The target is sarcosine oxidase subunit gamma from Alphaproteobacteria.

Target sequence: MDAPASAGDWRYTAQGGRSEATFWGQGERPMMRLRCPADRRGVILSLPESGLPRPLVTIRTETTTRTLAMQPAGGEMILALGTEDALLDAMALSKGRFAVETQGLPPLIVPSWAEISRVIEDCR

Starting nanobody, numbered sequentially along the chain: EVQLVESGGGLVQPGRSLTLSCAASGFTISNNPMGWYRQAPGKQRELVAAIGPDYTKYADSVKGRFTISRDNAKNSIYLQMNSLRPEDTALYYCAAVIESKNRLYWGQGTQVTVSS

Folding the sequences together gives this model.
Amino acid sequence: MDAPASAGDWRYTAQGGRSEATFWGQGERPMMRLRCPADRRGVILSLPESGLPRPLVTIRTETTTRTLAMQPAGGEMILALGTEDALLDAMALSKGRFAVETQGLPPLIVPSWAEISRVIEDCR
Amino acid sequence: EVQLVESGGGLVQPGRSLTLSCAASGFTISNNPMGWYRQAPGKQRELVAAIGPDYTKYADSVKGRFTISRDNAKNSIYLQMNSLRPEDTALYYCAAVIESKNRLYWGQGTQVTVSS
């Protein structure tokens, strides 16, 4: 994992028992979200639409590579991770950044800032 | 069986130092991400420091004061806490991501209290 981090920043919001961390890219584009729904049954990862009906996403950290299928939902692509899924913690405990490689989208190198672990802990 | 056992907590005066230890058993720590979390009364648990195979990282509130380290021979990680402040008072937890088990493991926690 040696590409530079993509420009942008994570922002955390919480309302109505829900919480969310969004990585905002240049031009205020939402490039990735982690969401804890009010029922806390799982962490929802969201990415922009890729143009493919079920794109694969590969998440790469220093210690983990996971490839998962996403589904379209409301103008974005989503997948759900169980609240105890080790991928969540691999992202949160990663070296400063991790890679998100989605079919049909440019690769995204996101910083692993405190907002990520905050949303994960909200769901636990 | 995977176990994480924290030690080294206690009551200390502001400005003093403590070293927390976390001894791991049931897995080899060398390539697993590990970290220290803390939870103060009435607050959400927060990540304090993380260590991986070739990196460390820290919460902004502890940068320059706390140091995470690993001793592979003792299968342990440590948190050196310097210049302690009352706001560092919390229950401190060791955690490890174990990919072969696809889960995060937690210790039982060790209490750190910083007060006059």

Every structure here is a computed model, and every binding outcome is predicted rather than measured.

Can I order p.Ala50Tyr, p.Tyr55Ala and p.Lys57Gly without losing predicted binding? All three CDR2 residues touch target Leu93, and binder Tyr55 and Lys57 hydrogen-bond to the target's backbone.

No, predicted binding drops, and the starting design remains the reference. No reliable pose emerges. Plausibly, shrinking two side chains removes their hydrogen bonds, while tyrosine crowds a space that suits alanine.

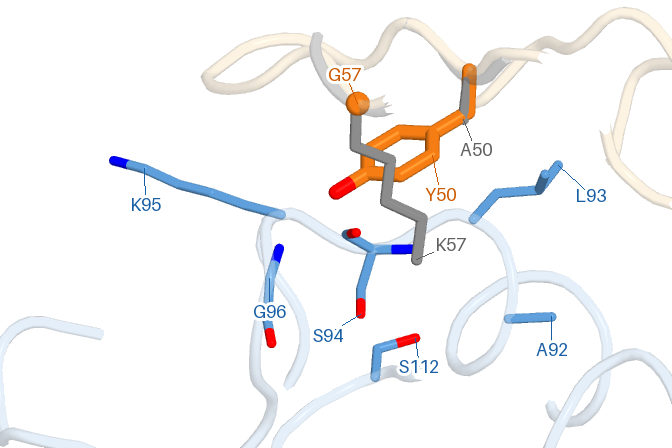
Changes p.Lys57Gly and p.Ala50Tyr are laid onto the reference pose near target Ala92, Leu93 and Ser112, with old side chains gray, new ones orange and target residues blue. Here and below, any dashes link polar atoms that lie close in one sampled model; a bond that most other predictions lack is treated as absent in the text.

Would you tell me whether p.Pro33Leu, p.Tyr55Trp and p.Glu99Ile are expected to tighten or loosen binding? Binder Pro33 rests on target Thr63 and Leu93, Tyr55 on target Glu62 and Leu93 through Lys95, and Glu99 on target Thr64.

They loosen it, by prediction. The complex is too uncertain to show new contacts, but tryptophan may fit poorly where tyrosine both packs and hydrogen-bonds.

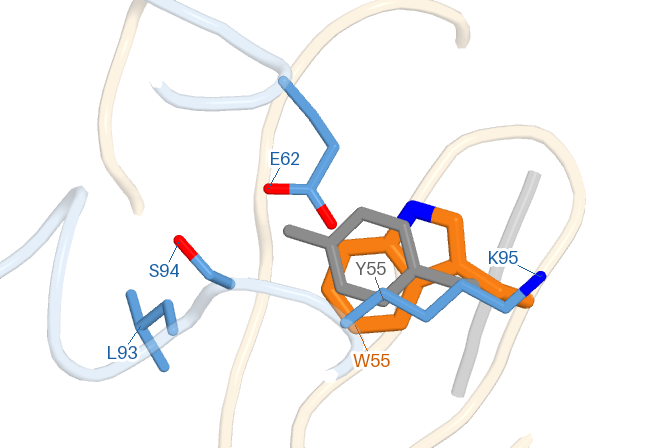
The p.Tyr55Trp change appears with target Glu62, Leu93, Ser94 and Lys95.

Does predicted binding rise after p.Asn31His and p.Leu104Asp? Binder Asn31 grazes target Thr63, while Leu104 in CDR3 lies against target Asp89.

No, computed binding falls. There is no dependable pose, though placing a carboxylate beside target Asp89 could well cause repulsion.

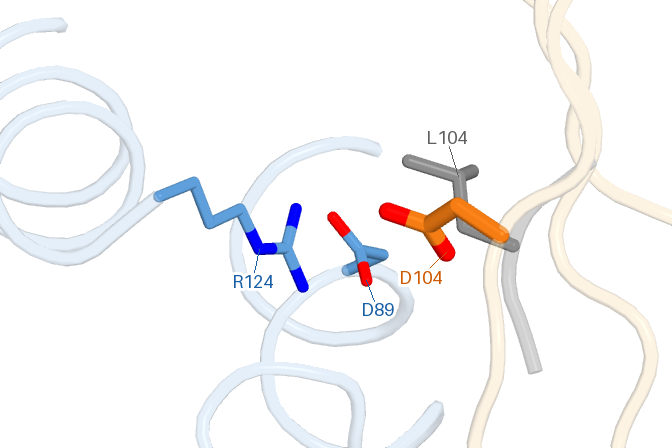
The p.Leu104Asp change is overlaid on the reference pose near target Asp89 and Arg124.

Are p.Asp54Gly, p.Glu99Asp and p.Asn102Gln bad news for modelled binding? Binder Asp54 sits near the similarly charged target Glu62, Glu99 meets target Thr64, and Asn102 hydrogen-bonds to the backbone of target Ala86.

No, the prediction is neutral, and the reference stays. Binder Gly54 makes no lasting contact, Asp99 adds a hydrogen bond to target Thr64, and Gln102 only brushes target Arg66 and Ala86. Relieved repulsion and the new bond may offset the lost one.

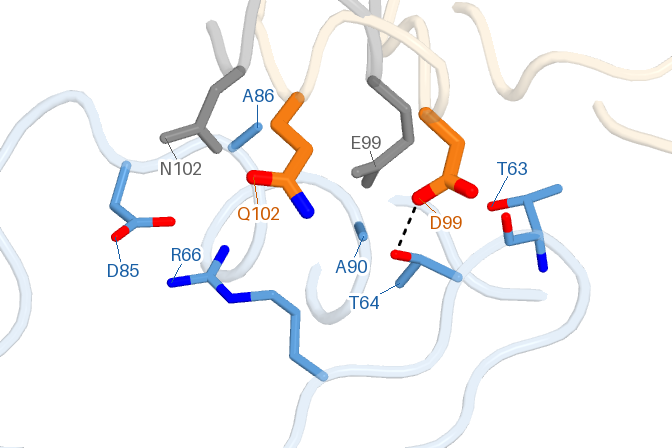
Changes p.Glu99Asp and p.Asn102Gln appear with target Thr64, Arg66 and Ala86.

Is computed binding diminished by p.Glu99Val and p.Arg103Val? In the binder's CDR3, Glu99 lies against target Thr64, and Arg103 just reaches target Glu84 and Ala86.

No, predicted binding is enhanced, and this design becomes the reference. Binder Val99 rests on target Thr63 and Val103 grazes target Ala86, although Lys57 stops packing against target Leu93. A compact, uncharged valine may suit the threonine methyl groups better than glutamate does, but the two changes share the credit.

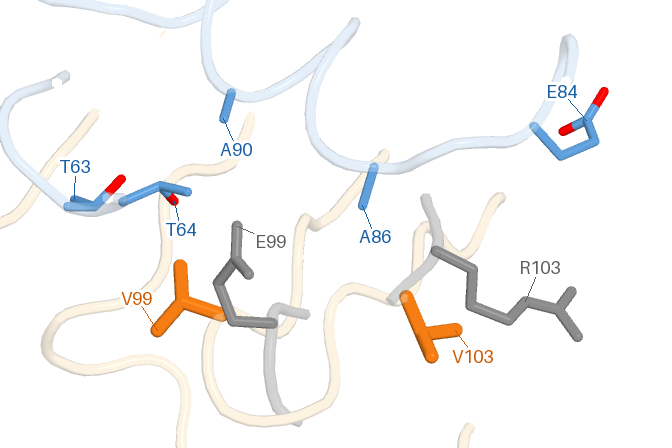
Changes p.Glu99Val and p.Arg103Val appear with target Thr63, Thr64, Glu84 and Ala86.

Can I safely order p.Lys57Ser, p.Asn102Trp and p.Leu104His? In the new reference, binder Lys57 hydrogen-bonds to target Ala92, Ser94 and Ser112, Asn102 bonds to target Arg66, and Leu104 leans on target Asp89.

No, binding is expected to drop sharply. The model offers no firm placement. Serine is probably too short to replace lysine's bonds, and the two rings may be hard to accommodate.

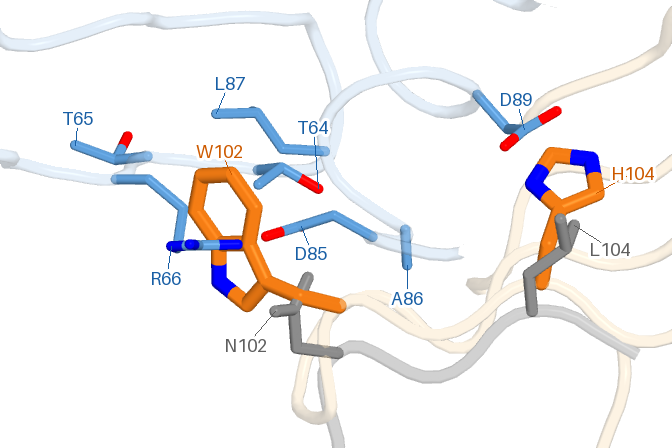
Changes p.Asn102Trp and p.Leu104His are laid onto the reference pose near target Arg66, Ala86 and Asp89.

Is a design with p.Pro33Leu, p.Tyr55Gly and p.Val103Arg predicted to bind more tightly or more loosely than the reference? Binder Pro33 meets target Thr63 and Leu93, Tyr55 lies against target Glu62, Ser94 and Lys95, and Val103 skims target Ala86.

Far more loosely, the prediction says, with no settled pose. Glycine removes the whole tyrosine ring and makes CDR2 more flexible, so it is the likeliest cause.

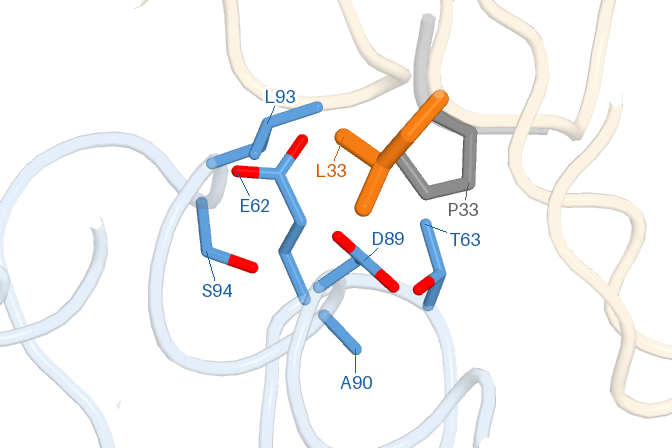
The p.Pro33Leu change appears with target Thr63, Ala90 and Leu93.

Does modelled binding rise with p.Met34Thr and p.Val99Glu? Binder Met34 has only glancing contact with target Leu93, whereas Val99 rests on target Thr63.

No, predicted binding falls steeply, and the pose becomes uncertain. Restoring glutamate may undo the earlier gain, yet the starting design holds a pose with it. Threonine may therefore contribute, perhaps by disturbing the nanobody's core beneath CDR1.

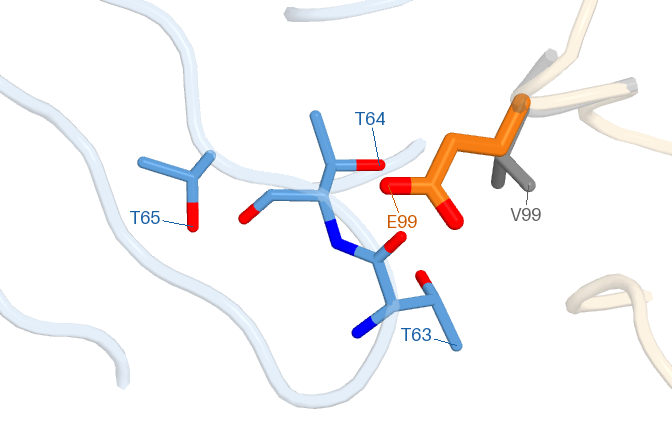
The p.Val99Glu change appears with target Thr63, Thr64 and Thr65.

Frankly, are p.Pro33Met, p.Val97Asn and p.Val103Ile bad news? Binder Pro33 touches target Thr63 and Leu93, Val97 sits against target Asp89, and Val103 grazes target Ala86.

Yes, modelled binding suffers badly. No trustworthy complex remains to inspect. One possibility is that polar asparagine pays to shed its water where valine fits snugly against the target helix.

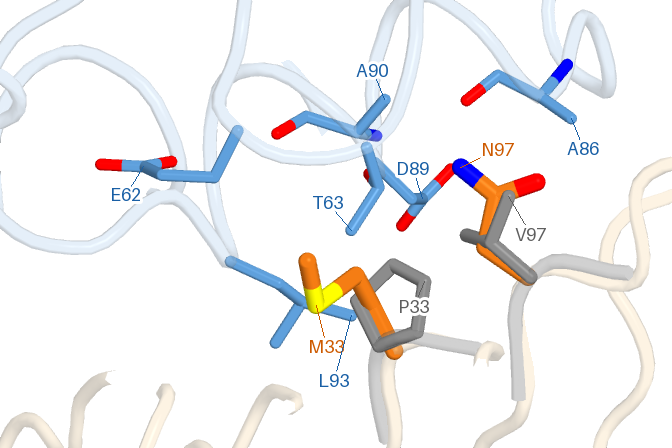
Changes p.Val97Asn and p.Pro33Met are overlaid on the reference pose near target Thr63, Asp89 and Leu93.

Is computed binding diminished with p.Pro33Leu, p.Lys57Arg and p.Val103Arg? Binder Pro33 meets target Thr63 and Leu93, Val103 skims target Ala86, and Lys57 bonds to the target's backbone and its Ser112 side chain.

Yes, it is predicted to diminish. Binder Arg57 keeps the backbone bonds but loses the side-chain bond, Leu33 packs only against target Leu93, and Arg103 brushes target Glu84 and Ala86. Binder Val97 gains target Ala86, while Tyr37 leaves target Leu93. Arginine's broad tip may fit this site less neatly than lysine's amine.

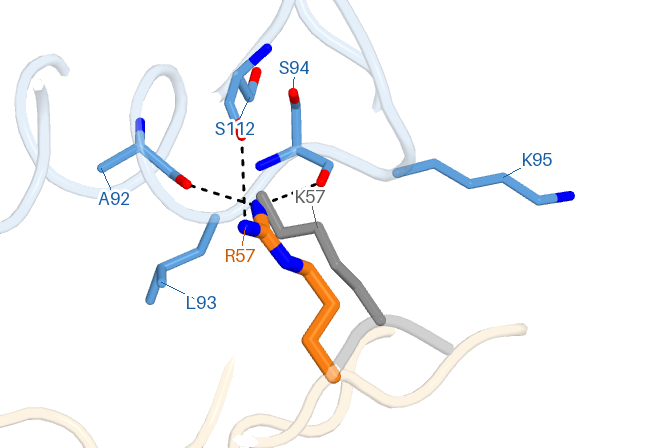
The p.Lys57Arg change appears with target Ala92, Ser94 and Ser112.

Can I order p.Lys57Arg with p.Val97Asn without worrying? Binder Lys57 links target Ala92, Ser94 and Ser112, and Val97 rests on target Asp89.

No, computed binding drops a long way, leaving no credible pose. Both changes also occur in earlier losing designs, which suggests a preference for lysine and valine without separating their effects.

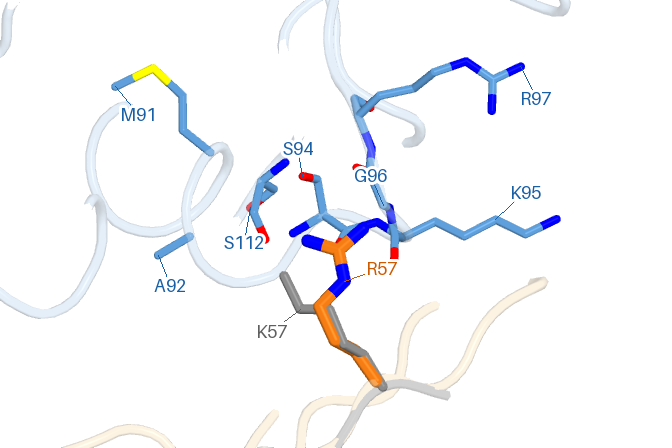
The p.Lys57Arg change is laid onto the reference pose near target Ala92, Ser94 and Ser112.

Would you say p.Met34Trp, p.Gly35Asn and p.Ala50Tyr make predicted binding tighter or looser? Binder Met34 and Gly35 lightly touch target Leu93, and binder Ala50 sits directly against it.

Much looser, according to the model, which cannot place the binder reliably. All three residues grow, so they may fill the hollow that receives target Leu93 or strain the nanobody's fold.

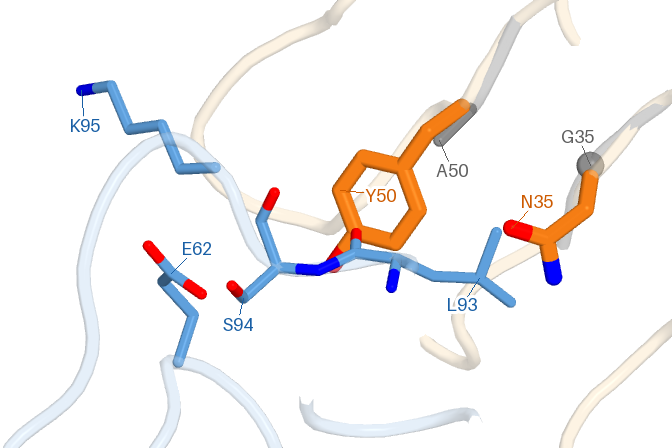
Changes p.Ala50Tyr and p.Gly35Asn are overlaid on the reference pose near target Glu62 and Leu93.

Does computed binding rise after p.Ala50Leu, p.Tyr55Gly and p.Val97Phe? Binder Ala50 meets the side chain of target Leu93, Tyr55 bonds to its backbone, and Val97 meets target Asp89.

No, it is predicted to fall heavily. With the pose unresolved, a reasonable guess is crowding at two close contacts combined with loss of the tyrosine's grip.

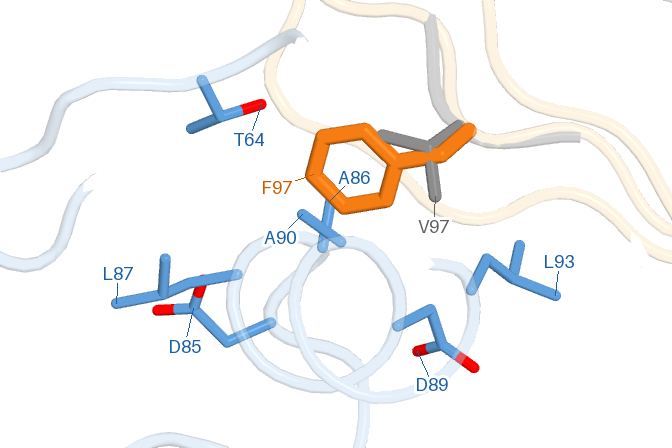
The p.Val97Phe change is laid onto the reference pose near target Ala86, Asp89 and Ala90.

Honestly, are p.Pro33Leu, p.Ile98Asp and p.Val103Arg bad news for modelled binding? Binder Pro33 touches target Thr63 and Leu93, Ile98 has no consistent target contact, and Val103 grazes target Ala86.

No, good news: predicted binding rises greatly, and this design becomes the reference. Binder Leu33 keeps proline's partners, Asp98 brushes target Ala86, and Arg103 brushes target Glu84 and Ala86. Elsewhere in the binder, Lys57 regains target Leu93 as Tyr37 loses it, Val97 packs against target Ala86, and Asn102 bonds to that alanine's backbone. The changed residues' own contacts explain little, so the benefit may come from a better-seated CDR3.

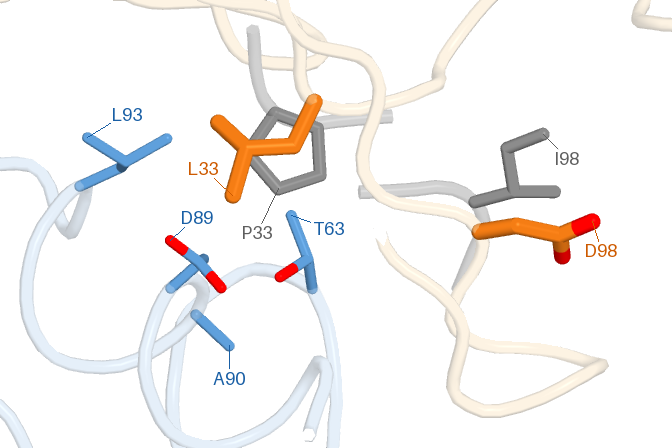
Changes p.Pro33Leu and p.Ile98Asp appear with target Thr63, Asp89, Ala90 and Leu93.

Is predicted binding diminished by p.Leu33Pro and p.Arg103Lys? Binder Leu33 rests on target Thr63 and Leu93, and Arg103 skims target Glu84 and Ala86.

No, modelled binding is about the same, and the reference is kept. Binder Pro33 meets the same partners, and Lys103 grazes target Ala86. Binder Tyr37 and Tyr55 gain packing with target Leu93, and Leu47 with target Ser117, while binder Val97 and Asn102 lose their hold on target Ala86. Leucine thus seems dispensable, pointing to binder Asp98, a positive charge at 103, or both as the source of the preceding gain.

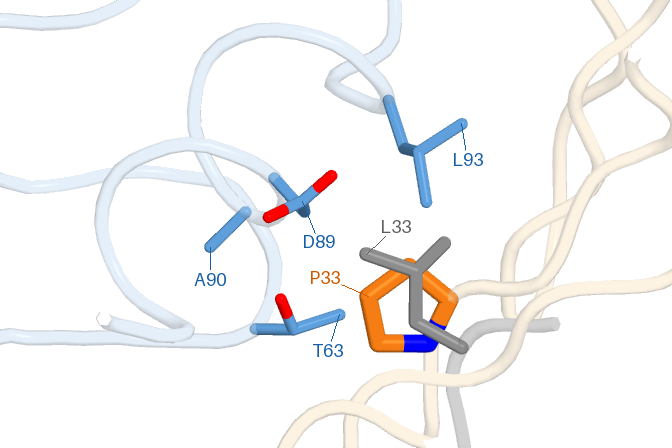
The p.Leu33Pro change appears with target Thr63 and Leu93.

Can I order p.Tyr55Leu and p.Arg103Met and keep computed binding? Binder Tyr55 lies against target Glu62, Ser94 and Lys95 and bonds to target Leu93, while Arg103 just reaches target Glu84 and Ala86.

No, a large drop is predicted, with no convincing pose. Leucine lacks tyrosine's flat ring and hydroxyl, which probably matters, though losing arginine's charge may also count.

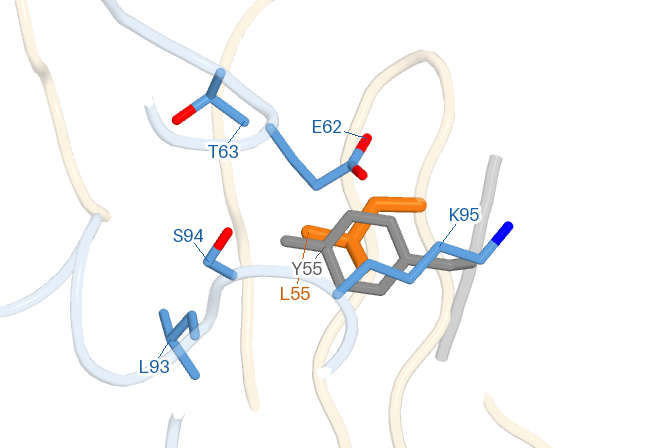
The p.Tyr55Leu change appears with target Glu62, Leu93, Ser94 and Lys95.

Could you tell me whether p.Tyr55Phe, p.Asp98Leu and p.Val99Leu are expected to give tighter or looser binding? Binder Tyr55 bonds to the backbone of target Leu93, Asp98 grazes target Ala86, and Val99 now rests on target Thr64.

Far looser, by prediction. Binder Phe55 preserves the ring's packing but loses the hydrogen bond. Binder Leu98 still grazes target Ala86, and Leu99 spans target Thr63 and Thr64. The missing hydroxyl is a natural suspect, although removing aspartate may also unsettle CDR3.

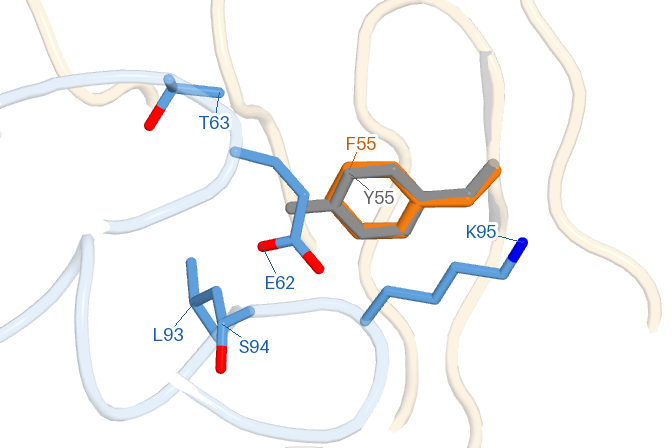
The p.Tyr55Phe change appears with target Glu62, Leu93, Ser94 and Lys95.

Does predicted binding rise with p.Tyr55Thr and p.Val99Ile? Binder Tyr55 bridges target Glu62 and the stretch from Leu93 to Lys95, and Val99 meets target Thr64.

No, computed binding falls sharply, and no clear pose results. Threonine has a hydroxyl, but presumably lacks the reach and surface to stand in for tyrosine. Isoleucine's share is unknown.

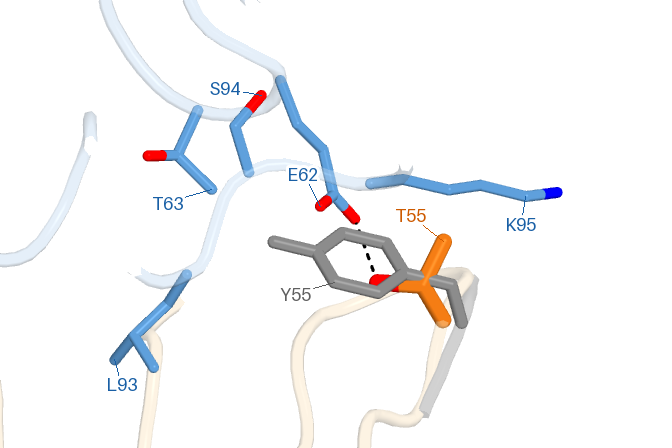
The p.Tyr55Thr change appears with target Glu62, Leu93, Ser94 and Lys95.

Are p.Leu33Asp, p.Tyr55Asp and p.Asn102His bad news? Binder Leu33 touches target Thr63 and Leu93, Tyr55 lies beside target Glu62, and Asn102 hydrogen-bonds to target Arg66, Asp85 and Ala86.

Yes, predicted binding suffers severely, and the binder's placement is uncertain. The aspartates likely put charge against the target's hydrophobic Leu93 and acidic Glu62, while histidine may miss asparagine's bonds.

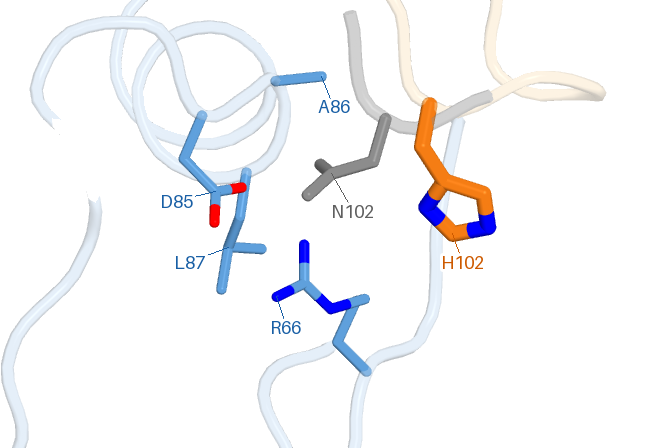
The p.Asn102His change is overlaid on the reference pose near target Arg66, Asp85 and Ala86.

The best design overall carries p.Pro33Leu, p.Ile98Asp and p.Glu99Val, with binder Arg103 restored. Its predicted binding is far better than the starting design's, and its modelled interface is moderately confident.

Final sequence: EVQLVESGGGLVQPGRSLTLSCAASGFTISNNLMGWYRQAPGKQRELVAAIGPDYTKYADSVKGRFTISRDNAKNSIYLQMNSLRPEDTALYYCAAVDVSKNRLYWGQGTQVTVSS

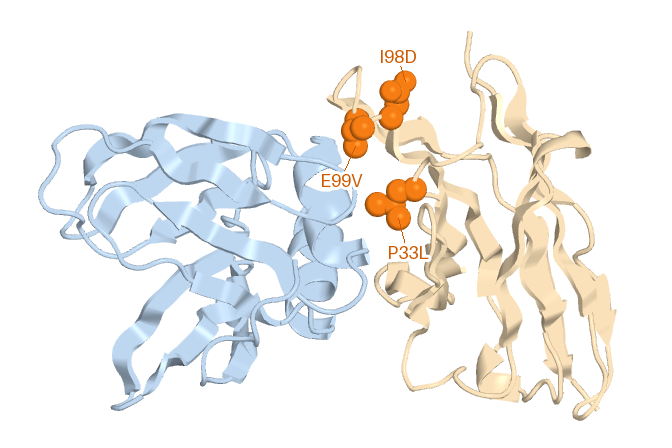
The whole final complex shows the target in pale blue and the binder in pale orange, with side chains that differ from the start as orange spheres.

The predictions favor a binder that surrounds target Leu93 with nonpolar side chains: leucine or proline at 33, Leu47 and a small Ala50. Beside these, they favor binder Tyr55, with both ring and hydroxyl, and Lys57, bonding to target Ala92, Ser94 and Ser112. In CDR3, they favor Val97 and Leu104 against target Asp89, Val99 by the target's threonines, and Asn102 for hydrogen bonds, along with Asp98 and a basic residue at 103 despite their slight contact. The framework adds contacts that no change tests: binder Tyr37 with target Asp89 and Glu121, Gln44 with target Arg118 and Asp122, and Arg45 in a salt bridge with target Glu121.

Since the changes come in groups, each preference is an inference. On that basis, the predictions favor keeping binder Tyr55 and Lys57 and avoiding bulk at 35 and 50, polar or large residues at 97, and negative charge at 33, 55 or 104.